Biochemist: The target is a BolA family transcriptional regulator from Nitrospinota, possibly one domain of it: MDTVEVIDKVLKEKISADYVEIIDDSHLHRGHKAAGGGGHYSIKVVSKQFENVDLINCMRMVYSALDDQINGQPKLIHALQIKAYTPSQWAEAH

The starting binder is this nanobody: QVQLVETGGGLVQPGGSLRLSCTASGFTSDDSVEYWVRQAPGKGLEWLSEIMVSSGSISYADSVKGRFTISRDNAKNTLYLQMNSLQPDDTAVYFCAKMDLDDNDPNSATAYWGQGTQVTVSS

In silico complex, binder last:
């Protein structure tokens, strides 16, 4: 299972994400090798669990869900840009 | 692009001390937060300490207050964790993390992680 499929599955299972959009941004870093490996990803994630949660804590929730992918061997994720939305915030933007 | 490299882990006896270093390379943001985080075998992440790079504001988890000290050398772009009075339950992989906030998008942040350094506290 590739890293994108793993991220999608984990976020839907562990933080009940209603919508996950994932872009592999690793090509933007091809000339600069990250220590310990891992790729660069951008995600948009929508979950009711983000209601009344500030951005930093939303980030911690996402990273805690993906801890095996961040901390595992091999390391799958080096950098992660997150846009975190409640369903209401997502609906307003669309 | 930002890379983080942790060093300073190893084996130490109970009551001992270690200093961890995390050197960041690449572009830095003055709107960022840096962390020390650990993961013990079979456990989830424990967020130990935080420093806000722009203000120098620092916080600690209750489990490490008084034993661990976070600091930063801005000239070297290096984050430190001084760990004193180490006990066997401090055994873990220790990670540094950097979260770059986007001033223009309140829903967006980027986090970077190091590869981790093993700390083992055992006689």
């Amino acid at each position: 299972m590739d890293t994108v499929e793993v991220i999608d599955k984990v976020l839907k299972e562990k933080i009940s994400a209603d919508y996950v959009e994932i872009i592999d941004d690793s090509h933007l870093h091809r000339g600069h090798k990250a220590a310990g490996g891992g790729g660069h990803y951008s995600i948009k994630v929508v979950s009711k669990q983000f209601e009344n949660v500030d951005l930093i804590n939303c980030m911690r929730m996402v990273y805690s869900a993906l801890d095996d992918q961040i901390n595992g061997q091999p390391k799958l994720i080096h950098a992660l840009q997150i846009k975190a939305y409640t369903p209401s915030q997502w609906a307003e933007a669309h | 692009q930002v890379q983080l490299v942790e060093t300073g882990g190893g084996l130490v006896q109970p009551g001992g001390s270690l200093r961890l270093s995390c050197t960041a390379s690449g572009f830095t943001s003055d709107d960022s937060v840096e962390y020390w985080v650990r993961q013990a075998p079979g456990k989830g992440l424990e967020w130990l300490s935080e420093i806000m790079v722009s203000s120098g504001s620092i916080s600690y988890a209750d489990s490490v207050k008084g034993r661990f000290t976070i600091s930063r050398d801005n000239a070297k772009n290096t984050l430190y964790l001084q760990m004193n009075s180490l006990q066997p339950d401090d055994t873990a992989v220790y990670f540094c993390a950097k979260m770059d906030l986007d001033d223009n998008d309140p829903n967006s942040a980027t986090a970077y992680w190091g590869q981790g350094t093993q700390v083992t506290v055992s006689s």

Where do they meet?

Structural biologist: These structures and binding effects are model predictions, so experiments might show something different. Numbering runs sequentially along each chain, without an antibody scheme.

The binder's CDR3 loop lies along a target strand, with Asn107, Ala109 and Ala111 making backbone hydrogen bonds to the target's Ala84, Ile82 and Leu80, respectively. Beside that strand, a helical target surface presents Leu55, Ile56, Met59, Arg60 and Tyr63 to the binder's loops and framework.

Biochemist: Call the best binder so far the template. What happens with leucine in place of Ala109 and glutamate in place of Ala111?

Structural biologist: That step is expected to reduce affinity greatly. Ala109 originally touches the target's Leu55 and Met59, and Ala111 its Tyr63, while the variant has no reliable placement. Crowding at 109 or a charge in hydrophobic surroundings at 111 could be responsible.

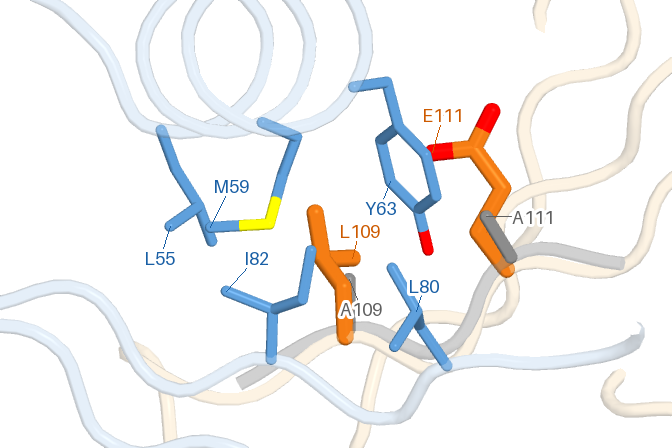
Leucine at 109 and glutamate at 111 near target Leu55, Met59 and Tyr63, with old side chains gray, new ones orange and target residues blue. Each close-up shows one of several predicted models, with close polar atoms joined by dashes; the discussion ignores those that don't recur across predictions.

Biochemist: What about glutamine in place of Tyr35 and glycine in place of Asp105?

Structural biologist: Reduced affinity is expected. In the template, CDR1's Tyr35 rests against target Arg60, and CDR3's Asp105 forms a salt bridge with target Lys83. The variant's position is uncertain, but removing the ring or the charge could cost either interaction.

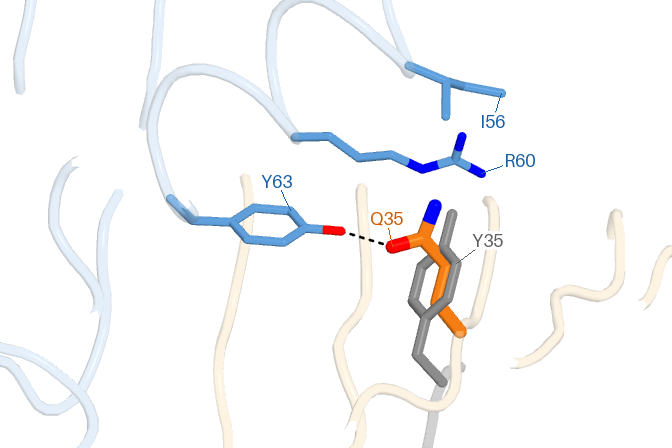
Glutamine at 35, with target Ile56, Arg60 and Tyr63.

Biochemist: And tryptophan in place of Ala109, with valine in place of Thr110?

Structural biologist: This pair is expected to reduce affinity, and no dependable arrangement emerges. Tryptophan may be too large for alanine's space beside target Leu55 and Met59. Valine also removes a hydroxyl from the side chain lying against target Gln81.

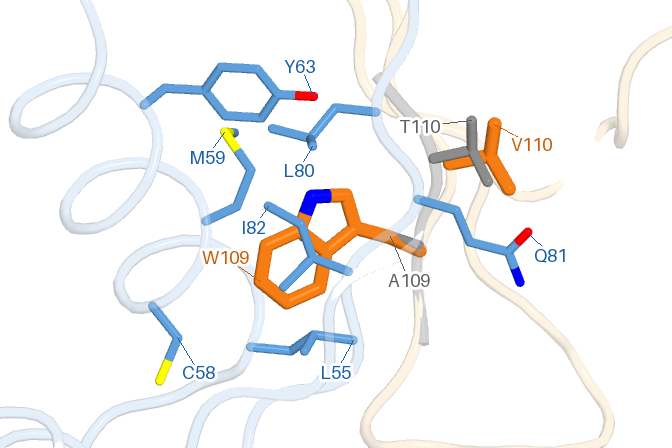
Tryptophan at 109 and valine at 110, with target Leu55, Met59 and Gln81.

Biochemist: How do phenylalanine in place of Asn107 and tryptophan in place of Ser108 fare?

Structural biologist: They are expected to reduce affinity. Asn107 hydrogen-bonds to target Ala84 and Gln89, and Ser108 to target Gln81. Bulky aromatics may disrupt this polar network, though the new complex is too uncertain to tell.

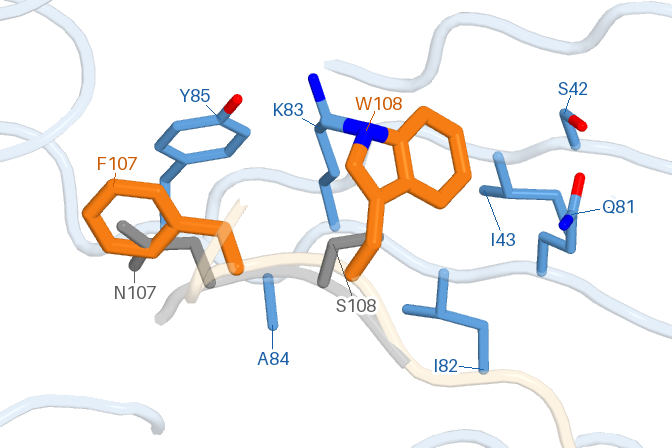
Phenylalanine at 107 and tryptophan at 108, with target Gln81, Lys83, Ala84 and Tyr85.

Biochemist: Take aspartate in place of Val53 and leucine in place of Ala111.

Structural biologist: Expected affinity is about unchanged, so the template stays. Position 53, in CDR2, has no lasting target contact either way. Leu111 keeps alanine's backbone bond to target Leu80 and its packing against target Tyr63. Hydrogen bonds appear from its backbone to that tyrosine and from binder Trp113 to target Asn71, without evident benefit.

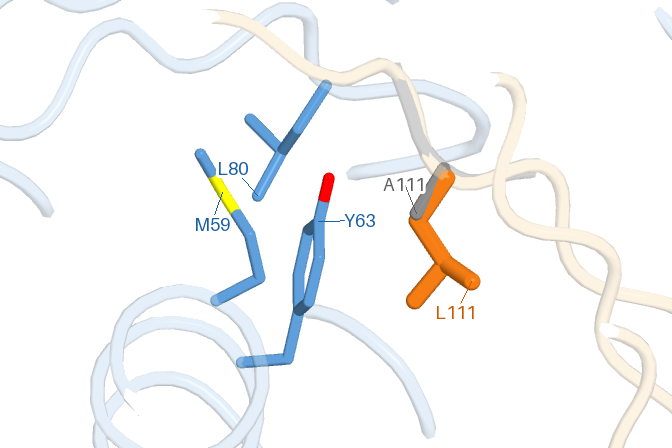
Leucine at 111, with target Met59, Tyr63 and Leu80.

Biochemist: What comes of valine in place of Ala109 and valine in place of Tyr112?

Structural biologist: The step is expected to reduce affinity, and its contacts cannot be assigned reliably. Branching at 109 might disturb the backbone pairing with target Ile82, while 112 loses the ring that lies against target Ala79.

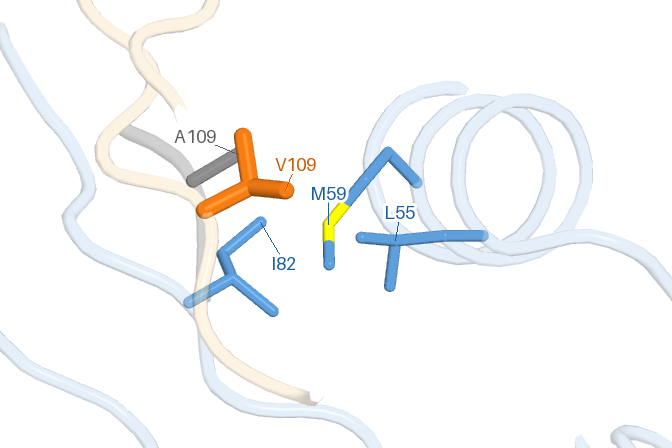
Valine at 109, with target Leu55, Met59 and Ile82.

Biochemist: And isoleucine in place of Met99, with histidine in place of Asn107?

Structural biologist: These CDR3 mutations are expected to enhance affinity, and both enter the template. Ile99 retains methionine's contacts with target Ile56 and Met59, but not Tyr63. His107 preserves the bonds to target Ala84 and the contact with Tyr85, and leans against target Gln89 where asparagine made a hydrogen bond. A less flexible side chain at 99 or a ring at 107 may fit better, but the contacts do not clearly explain the gain.

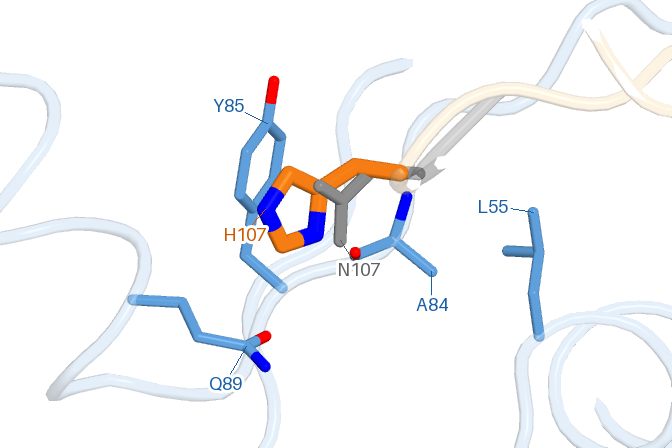
Histidine at 107, with target Ala84, Tyr85 and Gln89.

Biochemist: What about tryptophan in place of Glu50 and glutamate in place of Ile99?

Structural biologist: A large reduction in affinity is expected, with no trustworthy placement. Ile99 sits against target Ile56 and Met59, where burying a carboxylate would probably be costly. CDR2's Glu50, initially salt-bridged to target Arg60, only grazes it in this template, though tryptophan's bulk could still interfere.

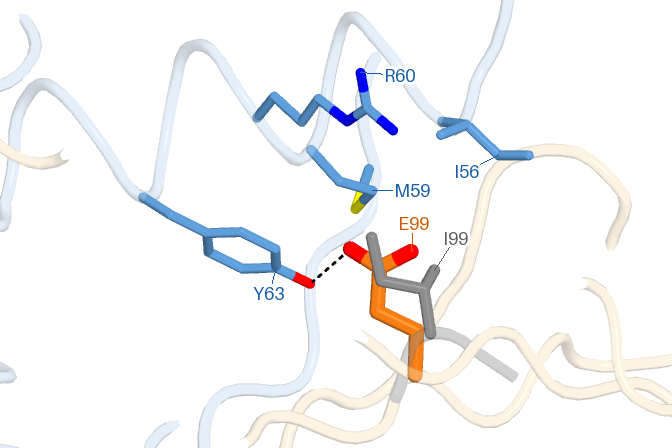
Glutamate at 99, with target Ile56, Met59, Arg60 and Tyr63.

Biochemist: How about leucine in place of Ser29 and asparagine in place of Asp31?

Structural biologist: They are expected to leave affinity much the same, and neither is kept. These CDR1 positions make no persistent target contact before or after. Binder Ile99 loses touch with target Ile56, apparently at little cost.

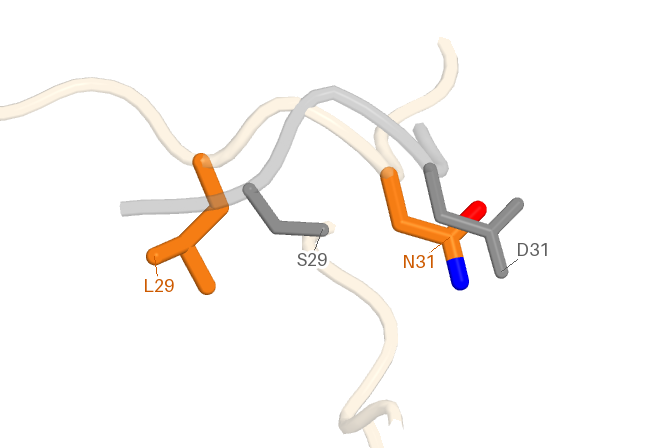
Leucine at 29 and asparagine at 31, with no target residue near enough to draw.

Biochemist: Consider glutamate in place of Tyr35 and tyrosine in place of Ala109.

Structural biologist: Together they are expected to reduce affinity sharply. Glutamate might seem a good partner for target Arg60, which Tyr35 touches, but no convincing complex supports that pairing. Tyrosine at 109 may crowd the target around Met59.

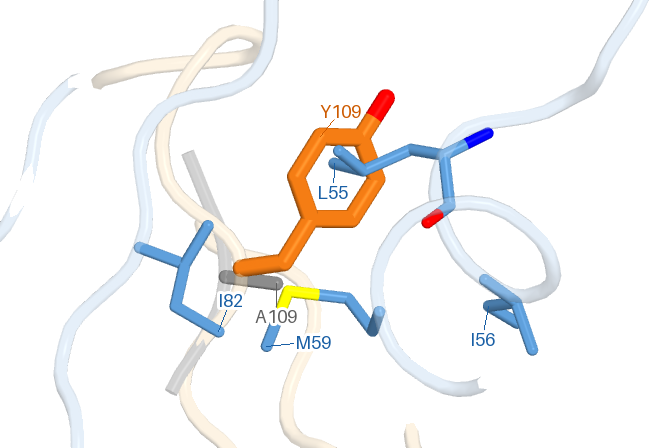
Tyrosine at 109, overlaid on the template's pose, with target Leu55, Ile56, Met59 and Ile82.

Biochemist: What do threonine in place of His107 and glutamine in place of Ser108 do?

Structural biologist: They are expected to reduce affinity. Thr107 loses histidine's hydrogen bonds to target Ala84 and only brushes the surface. Gln108 touches target Lys83 as serine does, but binder Asp105 loses its salt bridge to that lysine. This stretch seems to loosen, outweighing a new contact between binder Tyr35 and target Ile56.

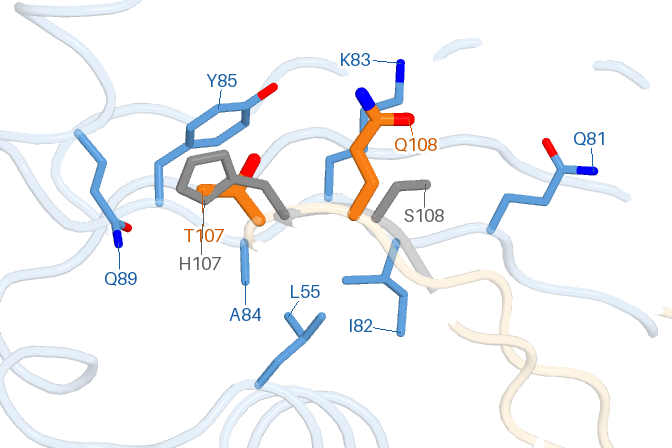
Threonine at 107 and glutamine at 108, with target Lys83, Ala84, Tyr85 and Gln89.

Biochemist: And tryptophan in place of Val33, with tyrosine in place of Thr110?

Structural biologist: Little change in affinity is expected, and the template stands. Trp33, in CDR1, meets target Ile56 as valine does. Tyr110 keeps the contact with target Gln81 and adds a hydrogen bond to it. Both positions seem to have room to spare.

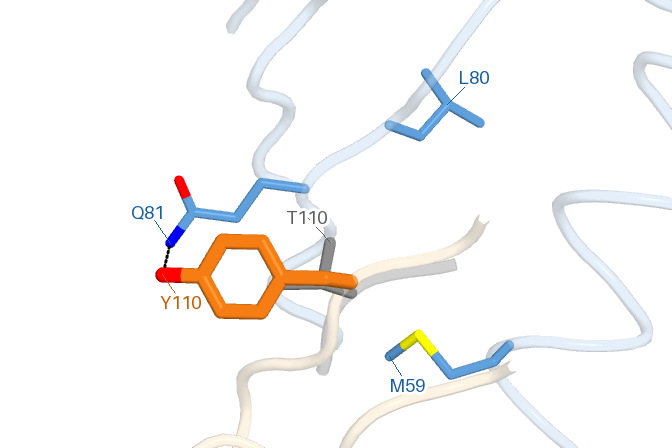
Tyrosine at 110, with target Met59, Leu80 and Gln81.

Biochemist: What follows from tyrosine in place of Asp105 and valine in place of Pro106?

Structural biologist: That step is expected to reduce affinity substantially, leaving the binding geometry unresolved. Tyrosine cannot reproduce aspartate's salt bridge to target Lys83. Pro106 scarcely reaches target Leu55, but its rigidity may help shape CDR3.

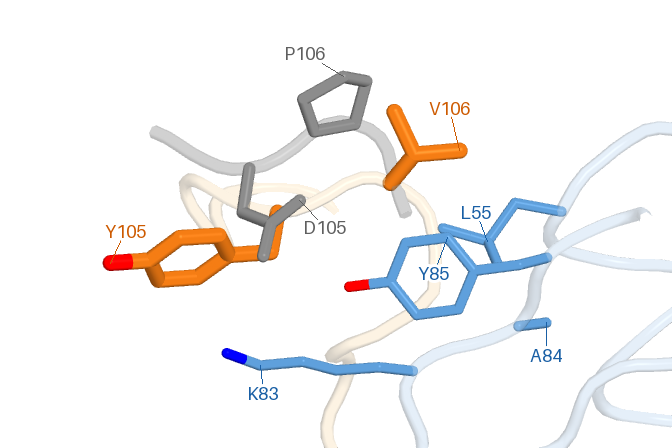
Tyrosine at 105 and valine at 106, overlaid on the template's pose, with target Leu55 and Lys83.

Biochemist: Take aspartate in place of Glu50 and leucine in place of Asp105.

Structural biologist: Greatly reduced affinity is expected, without a credible arrangement to inspect. Aspartate keeps the charge at 50 but shortens an already marginal reach toward target Arg60. Leucine removes the charge facing target Lys83, a plausible cost shared with glycine and tyrosine at 105.

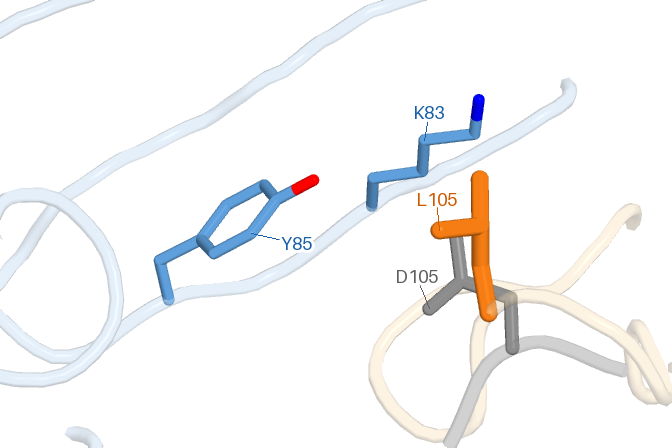
Leucine at 105, with target Lys83 and Tyr85.

Biochemist: How do valine in place of Met52 and isoleucine in place of Ala111 fare?

Structural biologist: They are expected to enhance affinity greatly, and both join the template. Neither residue at 52, in CDR2, steadily contacts the target. Ile111 keeps alanine's backbone bond to target Leu80 and adds packing against target Met59, Tyr63 and Ile82. Filling that hydrophobic space is the likely explanation, although the mutation is not isolated. Leucine brought no clear gain in a different background, so shape may matter.

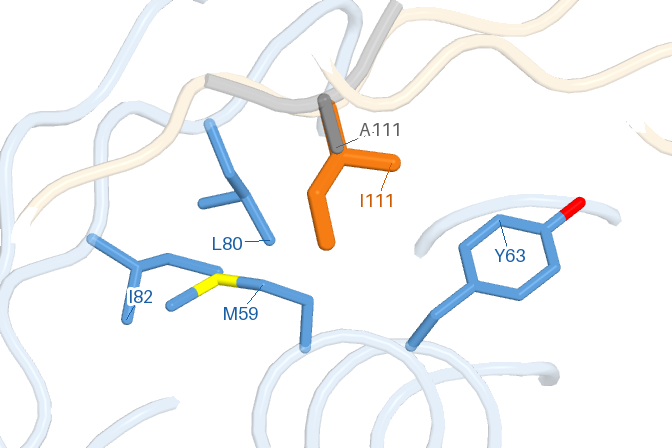
Isoleucine at 111, with target Met59, Tyr63, Leu80 and Ile82.

Biochemist: What about aspartate in place of Ser108 and methionine in place of Thr110?

Structural biologist: The pair is expected to reduce affinity steeply. Asp108 keeps serine's contact with target Lys83, adding a salt bridge to it and a hydrogen bond to target Gln81. Met110 touches target Leu80 as well as threonine's partner, Gln81. These seemingly favorable contacts do not explain the result.

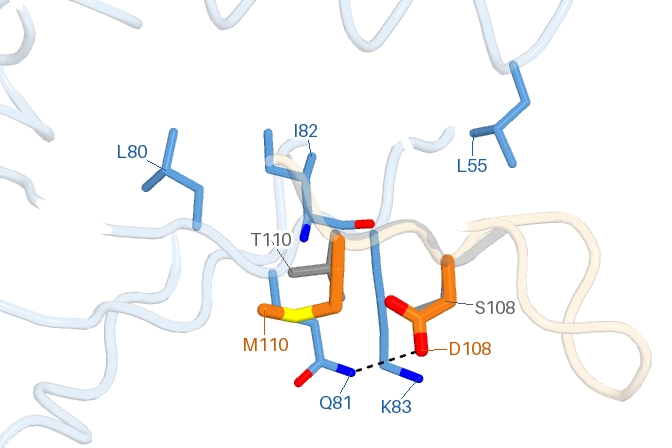
Aspartate at 108 and methionine at 110, with target Leu80, Gln81 and Lys83.

Biochemist: And phenylalanine in place of His107, with isoleucine in place of Ala109?

Structural biologist: Here a large reduction in affinity is expected. Both keep their backbone pairing, but Phe107 lacks histidine's side-chain bond to target Ala84. Ile109 reaches beyond target Met59 to Leu55, Ile56 and Ile82. Elsewhere, binder Ser108 and Trp113 gain hydrogen bonds, Val33 and Tyr35 lose packing, and Trp47 shifts from target Tyr63 to Met59. Extra bulk may be displacing the binder.

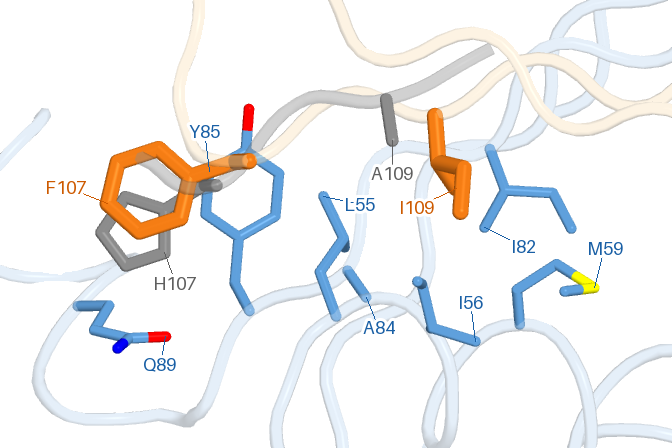
Phenylalanine at 107 and isoleucine at 109, with target Leu55, Met59, Ile82 and Ala84.

Biochemist: What happens with valine in place of His107 and serine in place of Thr110?

Structural biologist: Affinity is expected to hold roughly steady, and neither mutation is adopted. Val107 retains backbone pairing with target Ala84 and contact with Tyr85, so histidine's additional interactions appear dispensable here. Ser110 only skims target Leu80 and Gln81, suggesting that threonine's packing contributes little.

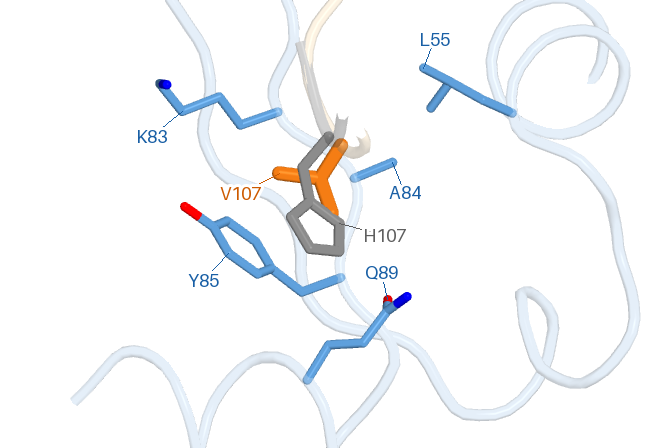
Valine at 107, with target Ala84, Tyr85 and Gln89.

Biochemist: Which design comes out best overall?

Structural biologist: The template carrying Val52, Ile99, His107 and Ile111: QVQLVETGGGLVQPGGSLRLSCTASGFTSDDSVEYWVRQAPGKGLEWLSEIVVSSGSISYADSVKGRFTISRDNAKNTLYLQMNSLQPDDTAVYFCAKIDLDDNDPHSATIYWGQGTQVTVSS

Together, its mutations are expected to enhance affinity greatly over the start, and its interface is predicted with moderate confidence.

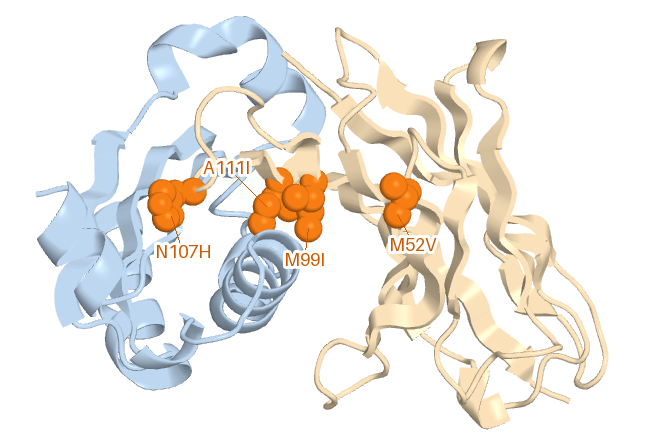
The whole final complex, with the target pale blue, the binder pale orange and side chains differing from the start as orange spheres.

Biochemist: So what does this target want from a binder?

Structural biologist: The predictions favor a CDR3 whose backbone at 107, 109 and 111 pairs with the target strand. They favor isoleucine at 111 against target Met59, Tyr63 and Ile82, hydrophobic residues at 99 and 101 near target Ile56, alanine at 109, and aspartate at 105 facing target Lys83. Histidine suits 107, with valine tolerated, and serine suits 108. Around this core, binder Tyr35 and framework Leu45, Trp47 and Trp113 cover the helical surface.

Because the mutations come in pairs, individual preferences remain inferences. Still, the predictions argue against enlarging 108 or 109, placing glutamate at 99 or 111, and removing either the ring at 35 or the charge at 105.